The nanobody in this study covered a patch of the acyl carrier protein from Saccharopolyspora that ran from a largely hydrophobic helix face, through an acidic loop, to the start of another helix. The structures and outcomes described here were all computed, with each design judged at its predicted interface, and nothing was measured.

Target sequence: MTEAIPREIDARLAEFVRSQWRDDSTLVEVGIDSLTAVRIVVGLLPDDDAEIDAARLGGIRTVGQFRQWLRDLLSEQAGVAR

Starting nanobody: QVQLQESGGGLVQPGGSLRLSCAASGSSSHRISMGWYRQTPGNQRELVATISIIGRIKYADSLKGRFTISRENAENTVYLQMNSLKPEDTAIYYCKYKGLYIGSPTQTYWGQGTQVTVSS

The predicted pose of the binder on its target:
């Protein structure tokens, strides 16, 4: 269950980022602007009514930070991070 | 900050068709989804159809095949095509907009509603 979340995230990112990237790559470097980030998030959520706490998203600058934010979000939606 | 303008409601005979539209304005937020809900007196609002920013569409099970949701590309406007209308489709139809604002929780906005009446 939880091991599927990281793979799902990386597969989704690969749809938008064609170049190789590292966790310290910036979102700007890999071409993830705010619209692209929202599309990545929405595509990972099973329910269009899901609550998204994007307060931290404004301060995220790297792919690694974004991946961790996505993991936290999806774990919360699955009820694992209660 | 988001304002929703619904249009296209009215009176129609059974078997007829209507097309509702909803235009969103007033914010630069990213639209997560837009859609339509309907309500009759004494009942809760019920889902009709939604379309997400990635194009994912959902319909209420009871309405499959008669109603179609669509959107203008790159626009904050959605449409609901309602065909083969029946008296039980009589309701107030509400546009719903769910927006993502970077740095904030998601926000839900509702339109003022447009009346659809199906009767002889």
């Amino acid at each position: 269950m939880t091991e599927a979340i990281p793979r799902e995230i990386d597969a989704r990112l690969a749809e938008f980022v064609r170049s190789q990237w590292r966790d310290d790559s910036t979102l700007v470097e890999v071409g993830i602007d705010s619209l692209t980030a929202v599309r990545i998030v929405v595509g990972l959520l099973p329910d269009d009514d899901a609550e998204i706490d994007a307060a931290r998203l404004g301060g995220i600058r790297t792919v690694g930070q974004f991946r961790q934010w996505l993991r936290d979000l999806l774990s919360e939606q699955a009820g694992v991070a209660r | 900050q988001v304002q929703l303008q619904e249009s296209g409601g009215g009176l129609v005979q059974p078997g007829g068709s209507l097309r509702l539209s909803c235009a969103a304005s007033g914010s630069s937020s990213h639209r997560i989804s837009m859609g339509w809900y309907r309500q009759t007196p004494g009942n809760q609002r019920e889902l009709v159809a939604t379309i997400s920013i990635i194009g994912r569409i959902k319909y209420a099970d009871s309405l499959k095949g008669r109603f179609t949701i669509s959107r203008e590309n790159a626009e904050n406007t959605v449409y609901l095509q309602m065909n083969s209308l029946k008296p039980e489709d009589t309701a107030i139809y509400y546009c719903k907009y769910k927006g993502l604002y970077i740095g904030s929780p998601t926000q839900t906005y509702w339109g003022q509603g447009t009346q659809v009446t199906v009767s002889s």

Residues are numbered sequentially along each chain, not by an antibody scheme. At the start, the binder's CDR1 and CDR2 lay against the target's helix from Ser34 to Val42, while its Arg56, Lys96 and Lys98 met the acidic loop at Asp48 and Asp49. CDR3 continued along target residues Glu51 to Leu57. Each design was made from, and compared with, the best so far: the incumbent.

## Design 1: Proline in CDR3

Leu100Pro was predicted to diminish binding. The binder's Leu100 had nestled among the target's Val38, Ile52 and Ala54, and the variant could not be placed with confidence. Proline is shorter and constrains the backbone, either of which could have hurt.

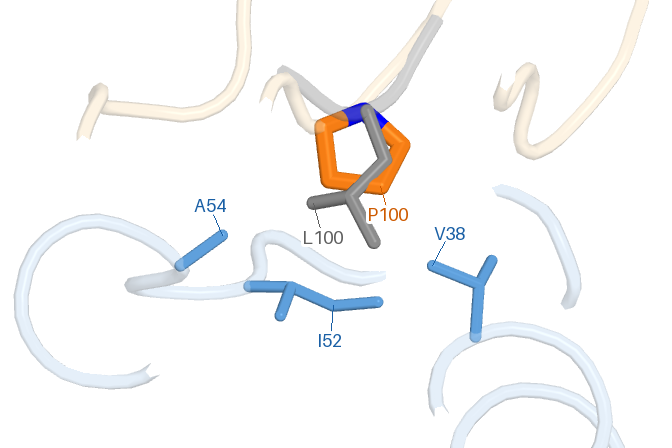
Leu100Pro beside target Val38, Ile52 and Ala54, with the old side chain gray, the new one orange and target residues blue. Only one of the repeated predictions is pictured each time, with dashes for its possible hydrogen bonds; a bond that most other predictions lack is treated as absent in the text.

## Design 2: Edits across the CDRs

Ile32Lys + Ile54Trp + Leu100Ile made the nanobody far less likely to bind, by the model. All the original side chains had made nonpolar contacts, with Ile32 and Ile54 both touching the target's Val42. No reliable pose emerged, so the added charge, bulk and altered branching all remained suspects.

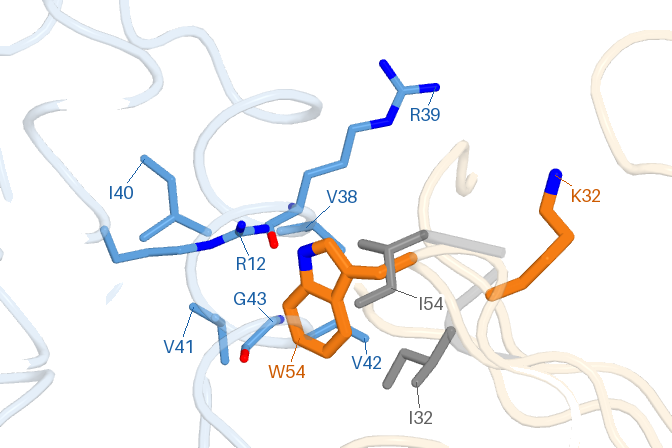
Ile54Trp and Ile32Lys laid onto the earlier pose, near target Val38, Arg39 and Val42.

## Design 3: Aromatics at 54 and 96

With Ile54Phe + Lys96Tyr, predicted binding fell. The binder's Ile54 had rested on target Arg39 and Val42, and Lys96 had formed a salt bridge with Asp49. Tyrosine cannot supply that charge, though the uncertain pose left the cause unresolved.

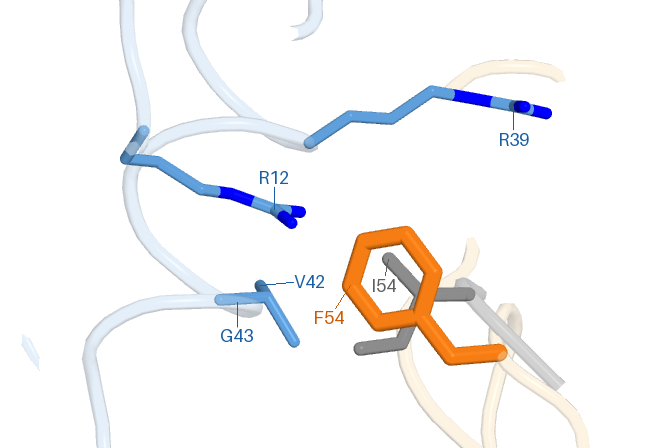
Ile54Phe near target Arg39, Val42 and Gly43.

## Design 4: Charges at 52 and 106

Ser52Asp + Thr106Arg left predicted binding about level, and the incumbent stayed. Arg106 gave up threonine's hydrogen bonds to target Glu51 and Ile52, while Asp52 settled against Val42. The target's Asp48 lost its salt bridge to binder Arg56 but gained contacts with Ser33 and Lys98, and binder Gly103 lost its backbone bond. Gains and losses apparently offset each other.

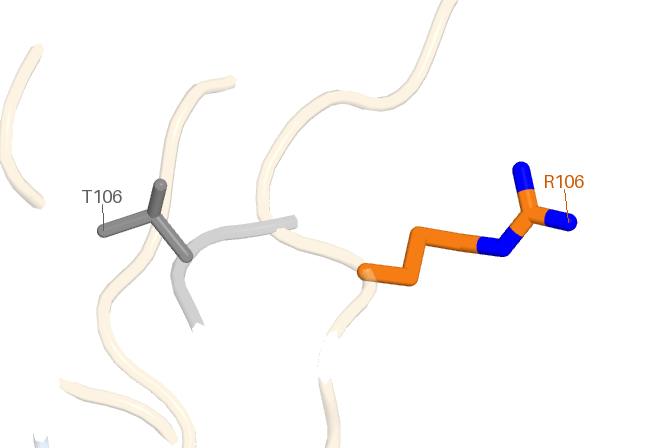
Thr106Arg, with the old binder laid onto the new pose and no target residue close enough to draw.

## Design 5: Positions 50, 103 and 105

Thr50Asn + Gly103Ile + Pro105Val was predicted to diminish binding sharply. The binder's Thr50 and Pro105 had only grazed the target, but Gly103 had hydrogen-bonded to Ala54, backbone to backbone. A branched residue may have disturbed that close approach, although no trustworthy pose was available to show it.

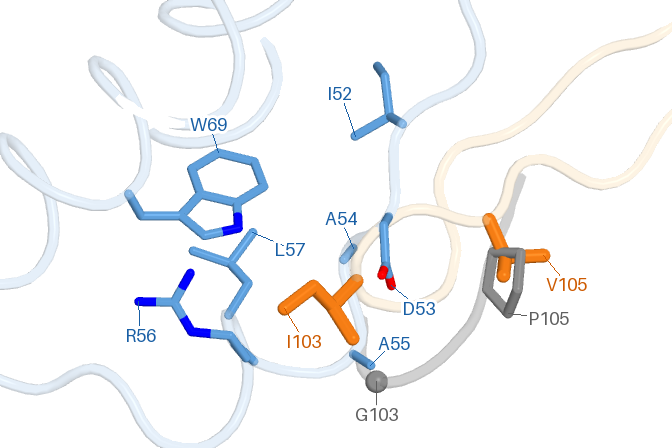
Gly103Ile and Pro105Val laid onto the earlier pose, near target Ile52, Asp53, Ala54 and Leu57.

## Design 6: Alanine at 33, phenylalanine at 54

By the model, Ser33Ala + Ile54Phe was less likely to bind. The binder's Ser33 had only brushed target Asp48. Phenylalanine at 54 again came with an unsettled pose, hinting that a ring fitted poorly against the helix, but it was never tested alone.

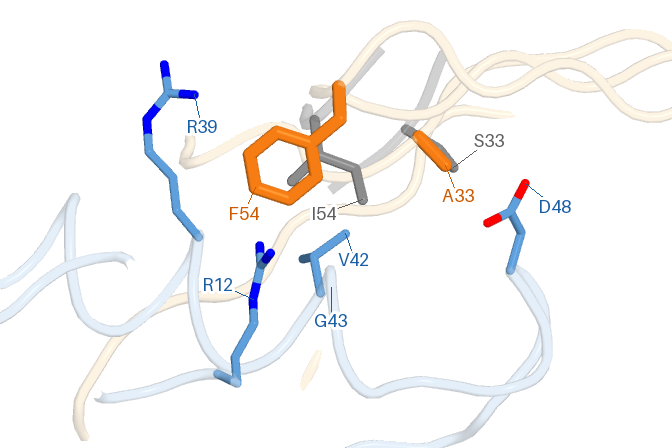
Ile54Phe and Ser33Ala near target Arg39, Val42 and Asp48.

## Design 7: Tyrosine at 32

Ile32Tyr alone caused a large drop in predicted binding. Isoleucine had leaned on the target's Val42, and its replacement yielded no dependable pose. Together with the earlier lysine variant, this suggested a site suited to a compact, nonpolar side chain.

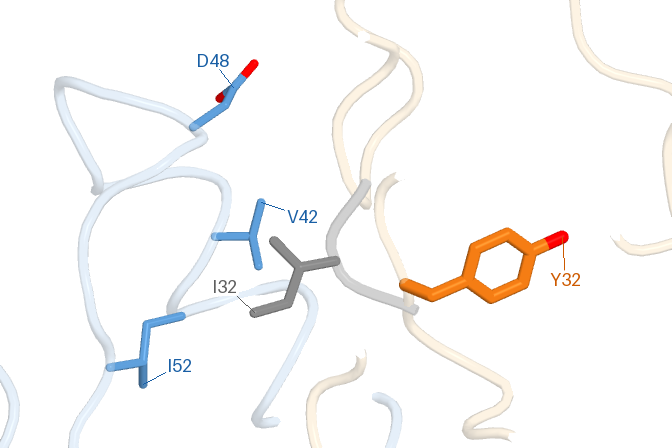
Ile32Tyr near target Val42, Asp48 and Ile52.

## Design 8: Asparagine at 54, phenylalanine at 103

Ile54Asn + Gly103Phe lowered the modelled likelihood of binding. It put a polar amide where isoleucine had touched target Val42, and a ring where glycine had bonded to Ala54. Either could have explained the failure to find a convincing pose.

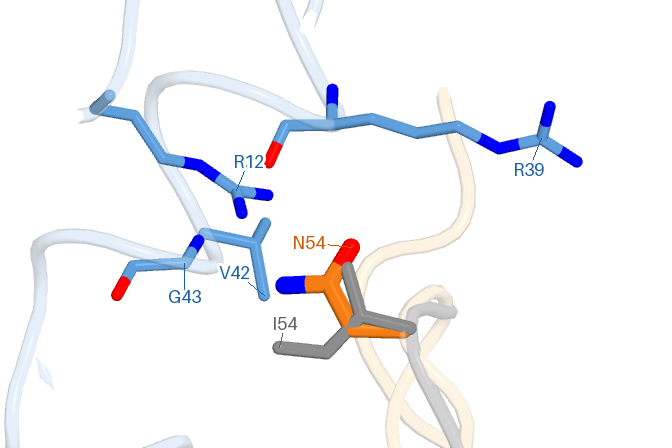
Ile54Asn laid onto the earlier pose, near target Arg39, Val42 and Gly43.

## Design 9: Tyrosine at 30

His30Tyr was predicted to boost binding, and this design became the incumbent. Tyrosine kept histidine's contacts with target Ser34, Leu35 and Val38 but dropped the hydrogen bond to Ser34, and binder Ile53 lost touch with Arg39. The contacts alone did not explain the gain; plausibly, the larger ring covered this greasy patch better.

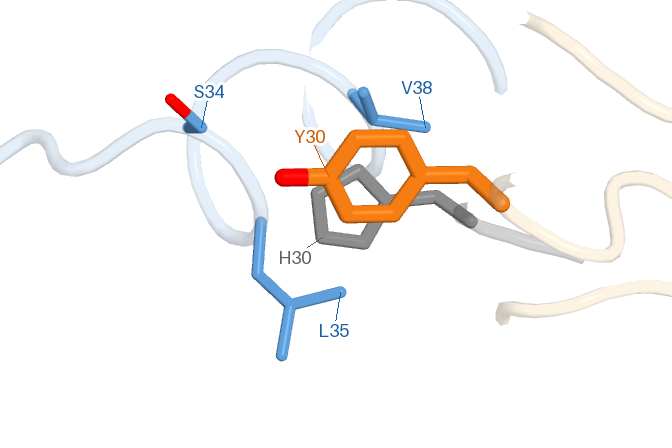
His30Tyr beside target Ser34, Leu35 and Val38.

## Design 10: Smaller residues at 54, 105 and 106

Ile54Val + Pro105Gly + Thr106Ser was more likely to bind, by the model, and all three edits were carried forward. Val54 retained the contacts with target Arg39 and Val42. Ser106 kept its backbone pairing with Ile52 and added hydrogen bonds to that backbone and to Glu51. The binder's Lys98 also gained a salt bridge with Glu51, and Ser104 a backbone bond with Ala55. Glycine may have let CDR3 settle more closely, but no edit could be credited individually.

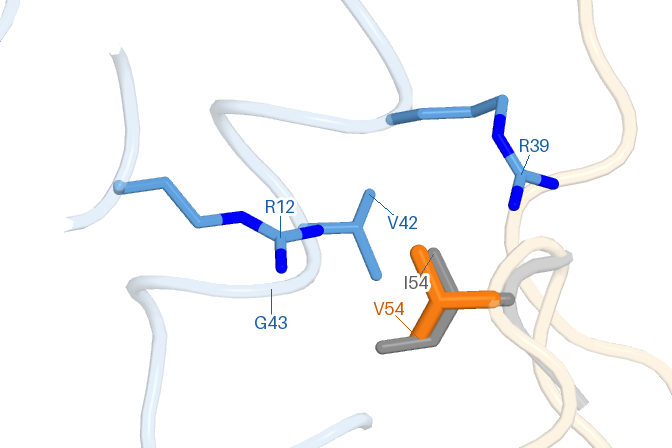
Ile54Val near target Arg39, Val42 and Gly43.

## Design 11: Positions 30, 96 and 101

Predicted binding fell steeply with Tyr30Asp + Lys96Thr + Tyr101Phe. Asp30 hydrogen-bonded to target Ser34 but lost Leu35, while position 101 remained peripheral. Thr96 gave up the salt bridge with Asp49, and binder Tyr37 and Lys98 also let go of that residue. A new bridge from Lys58 to Asp49 apparently could not make up for these losses.

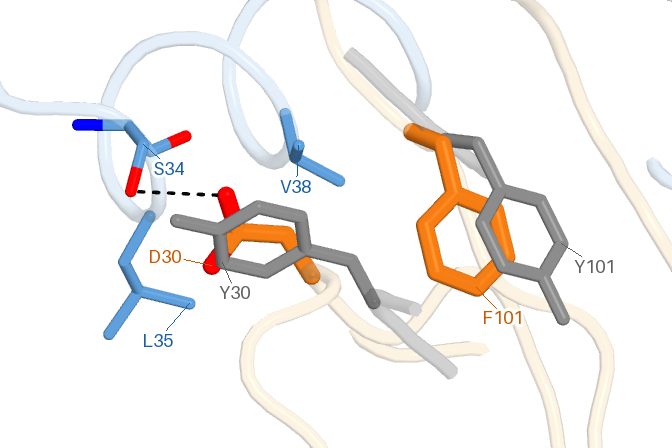
Tyr30Asp and Tyr101Phe, with target Ser34, Leu35 and Val38 drawn.

## Design 12: Hydrophobes at 56, 103 and 106

Arg56Trp + Gly103Ile + Ser106Ile left the nanobody much less likely to bind, in the model's view. Arg56 had bridged to target Asp48 and bonded to the backbone of Val42 and Leu45, while Gly103 and Ser106 had tied CDR3 to Ala54, Glu51 and Ile52. Bulky hydrophobes probably suited these polar roles badly, though the pose was too uncertain to tell.

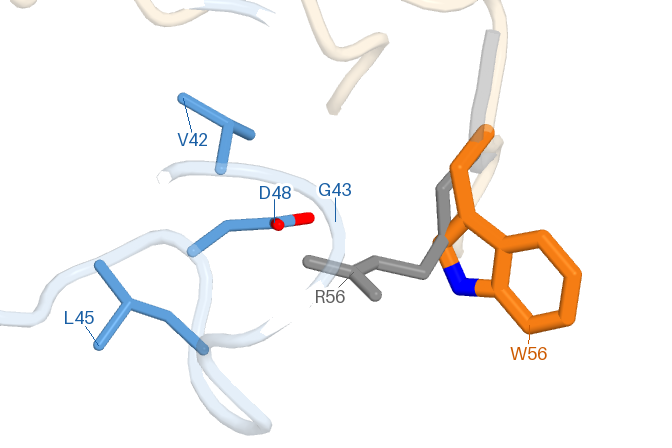
Arg56Trp laid onto the earlier pose, near target Val42, Leu45 and Asp48.

## Design 13: Histidine at 56, asparagine at 98

Arg56His + Lys98Asn was expected to diminish binding. Both new side chains merely skimmed the target, forfeiting the salt bridges to Asp48 and Glu51 and the hydrogen bonds to its backbone. Shorter, largely neutral residues seemed unable to engage the acidic loop.

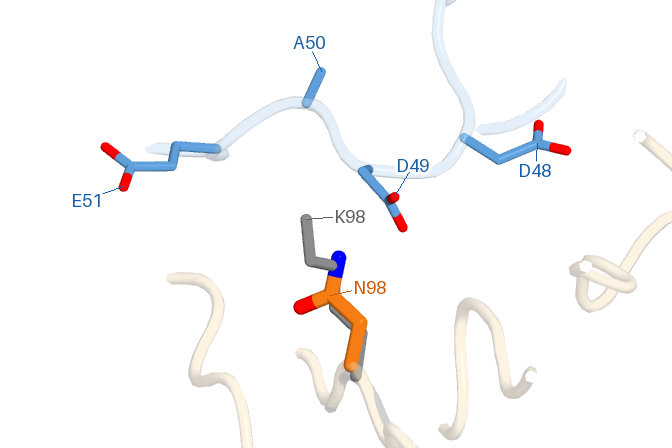
Lys98Asn beside target Asp48, Asp49, Ala50 and Glu51.

## Design 14: Leucine at 31, arginine at 98

The model rated Arg31Leu + Lys98Arg more likely to bind, making it the new incumbent. Arg98 traded lysine's salt bridge with target Glu51 for one with Asp49, and bonded to the backbone of Asp48 and Ala50. Leu31 only grazed Val38, where arginine had made no lasting contact. Arginine's broad guanidinium group may have suited the acidic loop, but the edits were not separated.

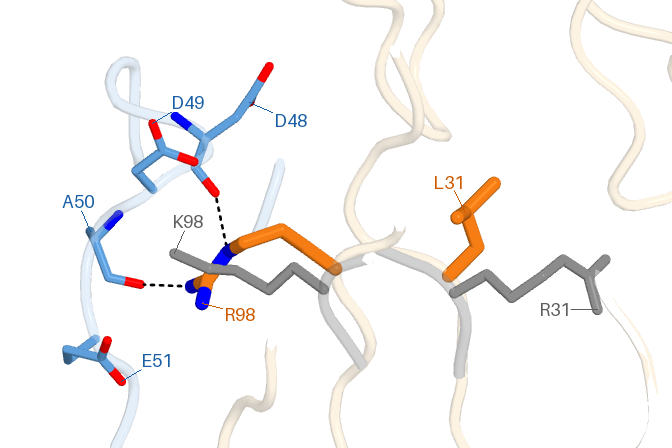
Lys98Arg and Arg31Leu, with target Asp48, Asp49, Ala50 and Glu51 drawn.

## Design 15: Threonine at 100, aspartate at 105

Leu100Thr + Gly105Asp brought a large decline in predicted binding. Thr100 lost leucine's snug contact with target Val38, Ile52 and Ala54, and Asp105 sat near the like-charged Asp53. Backbone bonds from binder Ser104 to Ala54 and Ser106 to Ile52 disappeared, suggesting that poorer filling, repulsion or both had loosened CDR3.

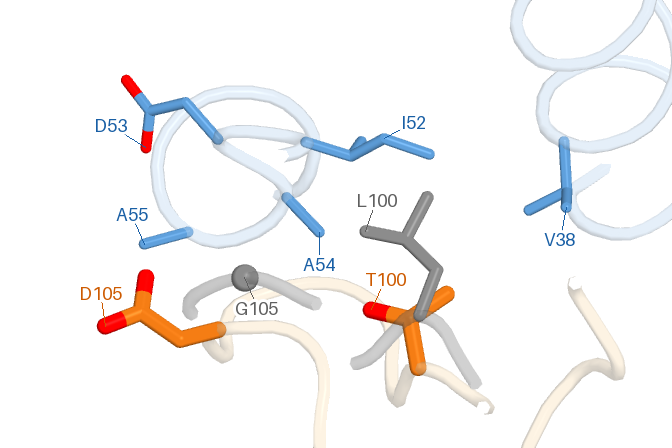
Leu100Thr and Gly105Asp near target Val38, Ile52, Asp53 and Ala54.

## Design 16: Charges at 30, 52 and 56

Tyr30Asp + Ser52Arg + Arg56Glu was predicted to diminish binding greatly. Arg52 took over Arg56's bonds to target Val42, Leu45 and Asp48, while Glu56 made no stable contact. Asp30 again gained a hydrogen bond to Ser34 and lost Leu35. Losing the ring and adding acids near an acidic target probably outweighed the relocated arginine.

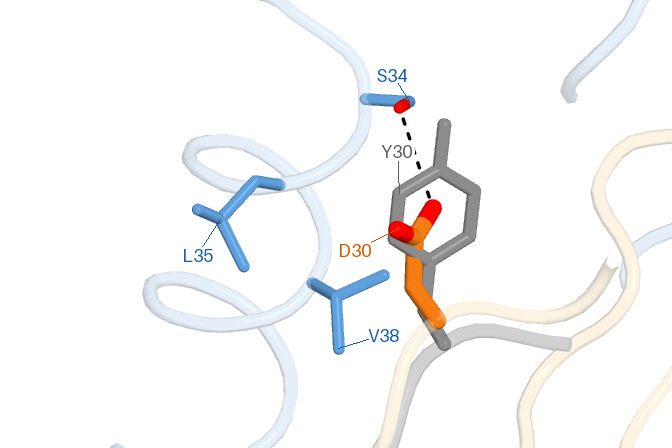
Tyr30Asp beside target Ser34, Leu35 and Val38.

## What the target wants

The best design overall was design 14, carrying His30Tyr + Arg31Leu + Ile54Val + Lys98Arg + Pro105Gly + Thr106Ser. By the model, it was far more likely to bind than the starting nanobody, and its interface was confidently predicted.

Final nanobody: QVQLQESGGGLVQPGGSLRLSCAASGSSSYLISMGWYRQTPGNQRELVATISIVGRIKYADSLKGRFTISRENAENTVYLQMNSLKPEDTAIYYCKYRGLYIGSGSQTYWGQGTQVTVSS

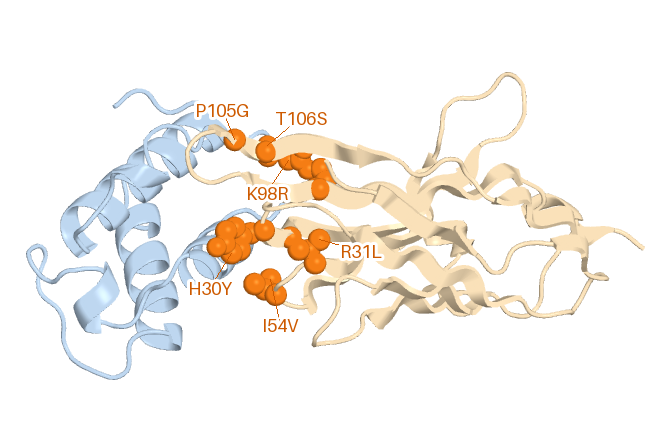
The final complex, with the target pale blue, the binder pale orange and side chains that differ from the start as orange spheres.

Along the target's helix, the predictions favored nonpolar cover: tyrosine at binder position 30 over Leu35 and Val38, compact aliphatic residues at 32, 53 and 54 around Val42, and leucine at 100 between Val38 and Ile52. At the acidic loop, they favored long, positive side chains at binder positions 56, 96 and 98, reaching Asp48, Asp49 and nearby backbone. Further along CDR3, small residues at 103 to 106 suited backbone pairing with target Ile52, Ala54 and Ala55.

The predictions argued against tyrosine at binder position 32 and proline at 100. With less certainty, because those edits came in groups, they also disfavored rings at 54, bulk at 103, acids at 30, 56 or 105, and removing the positive charges that faced the acidic loop.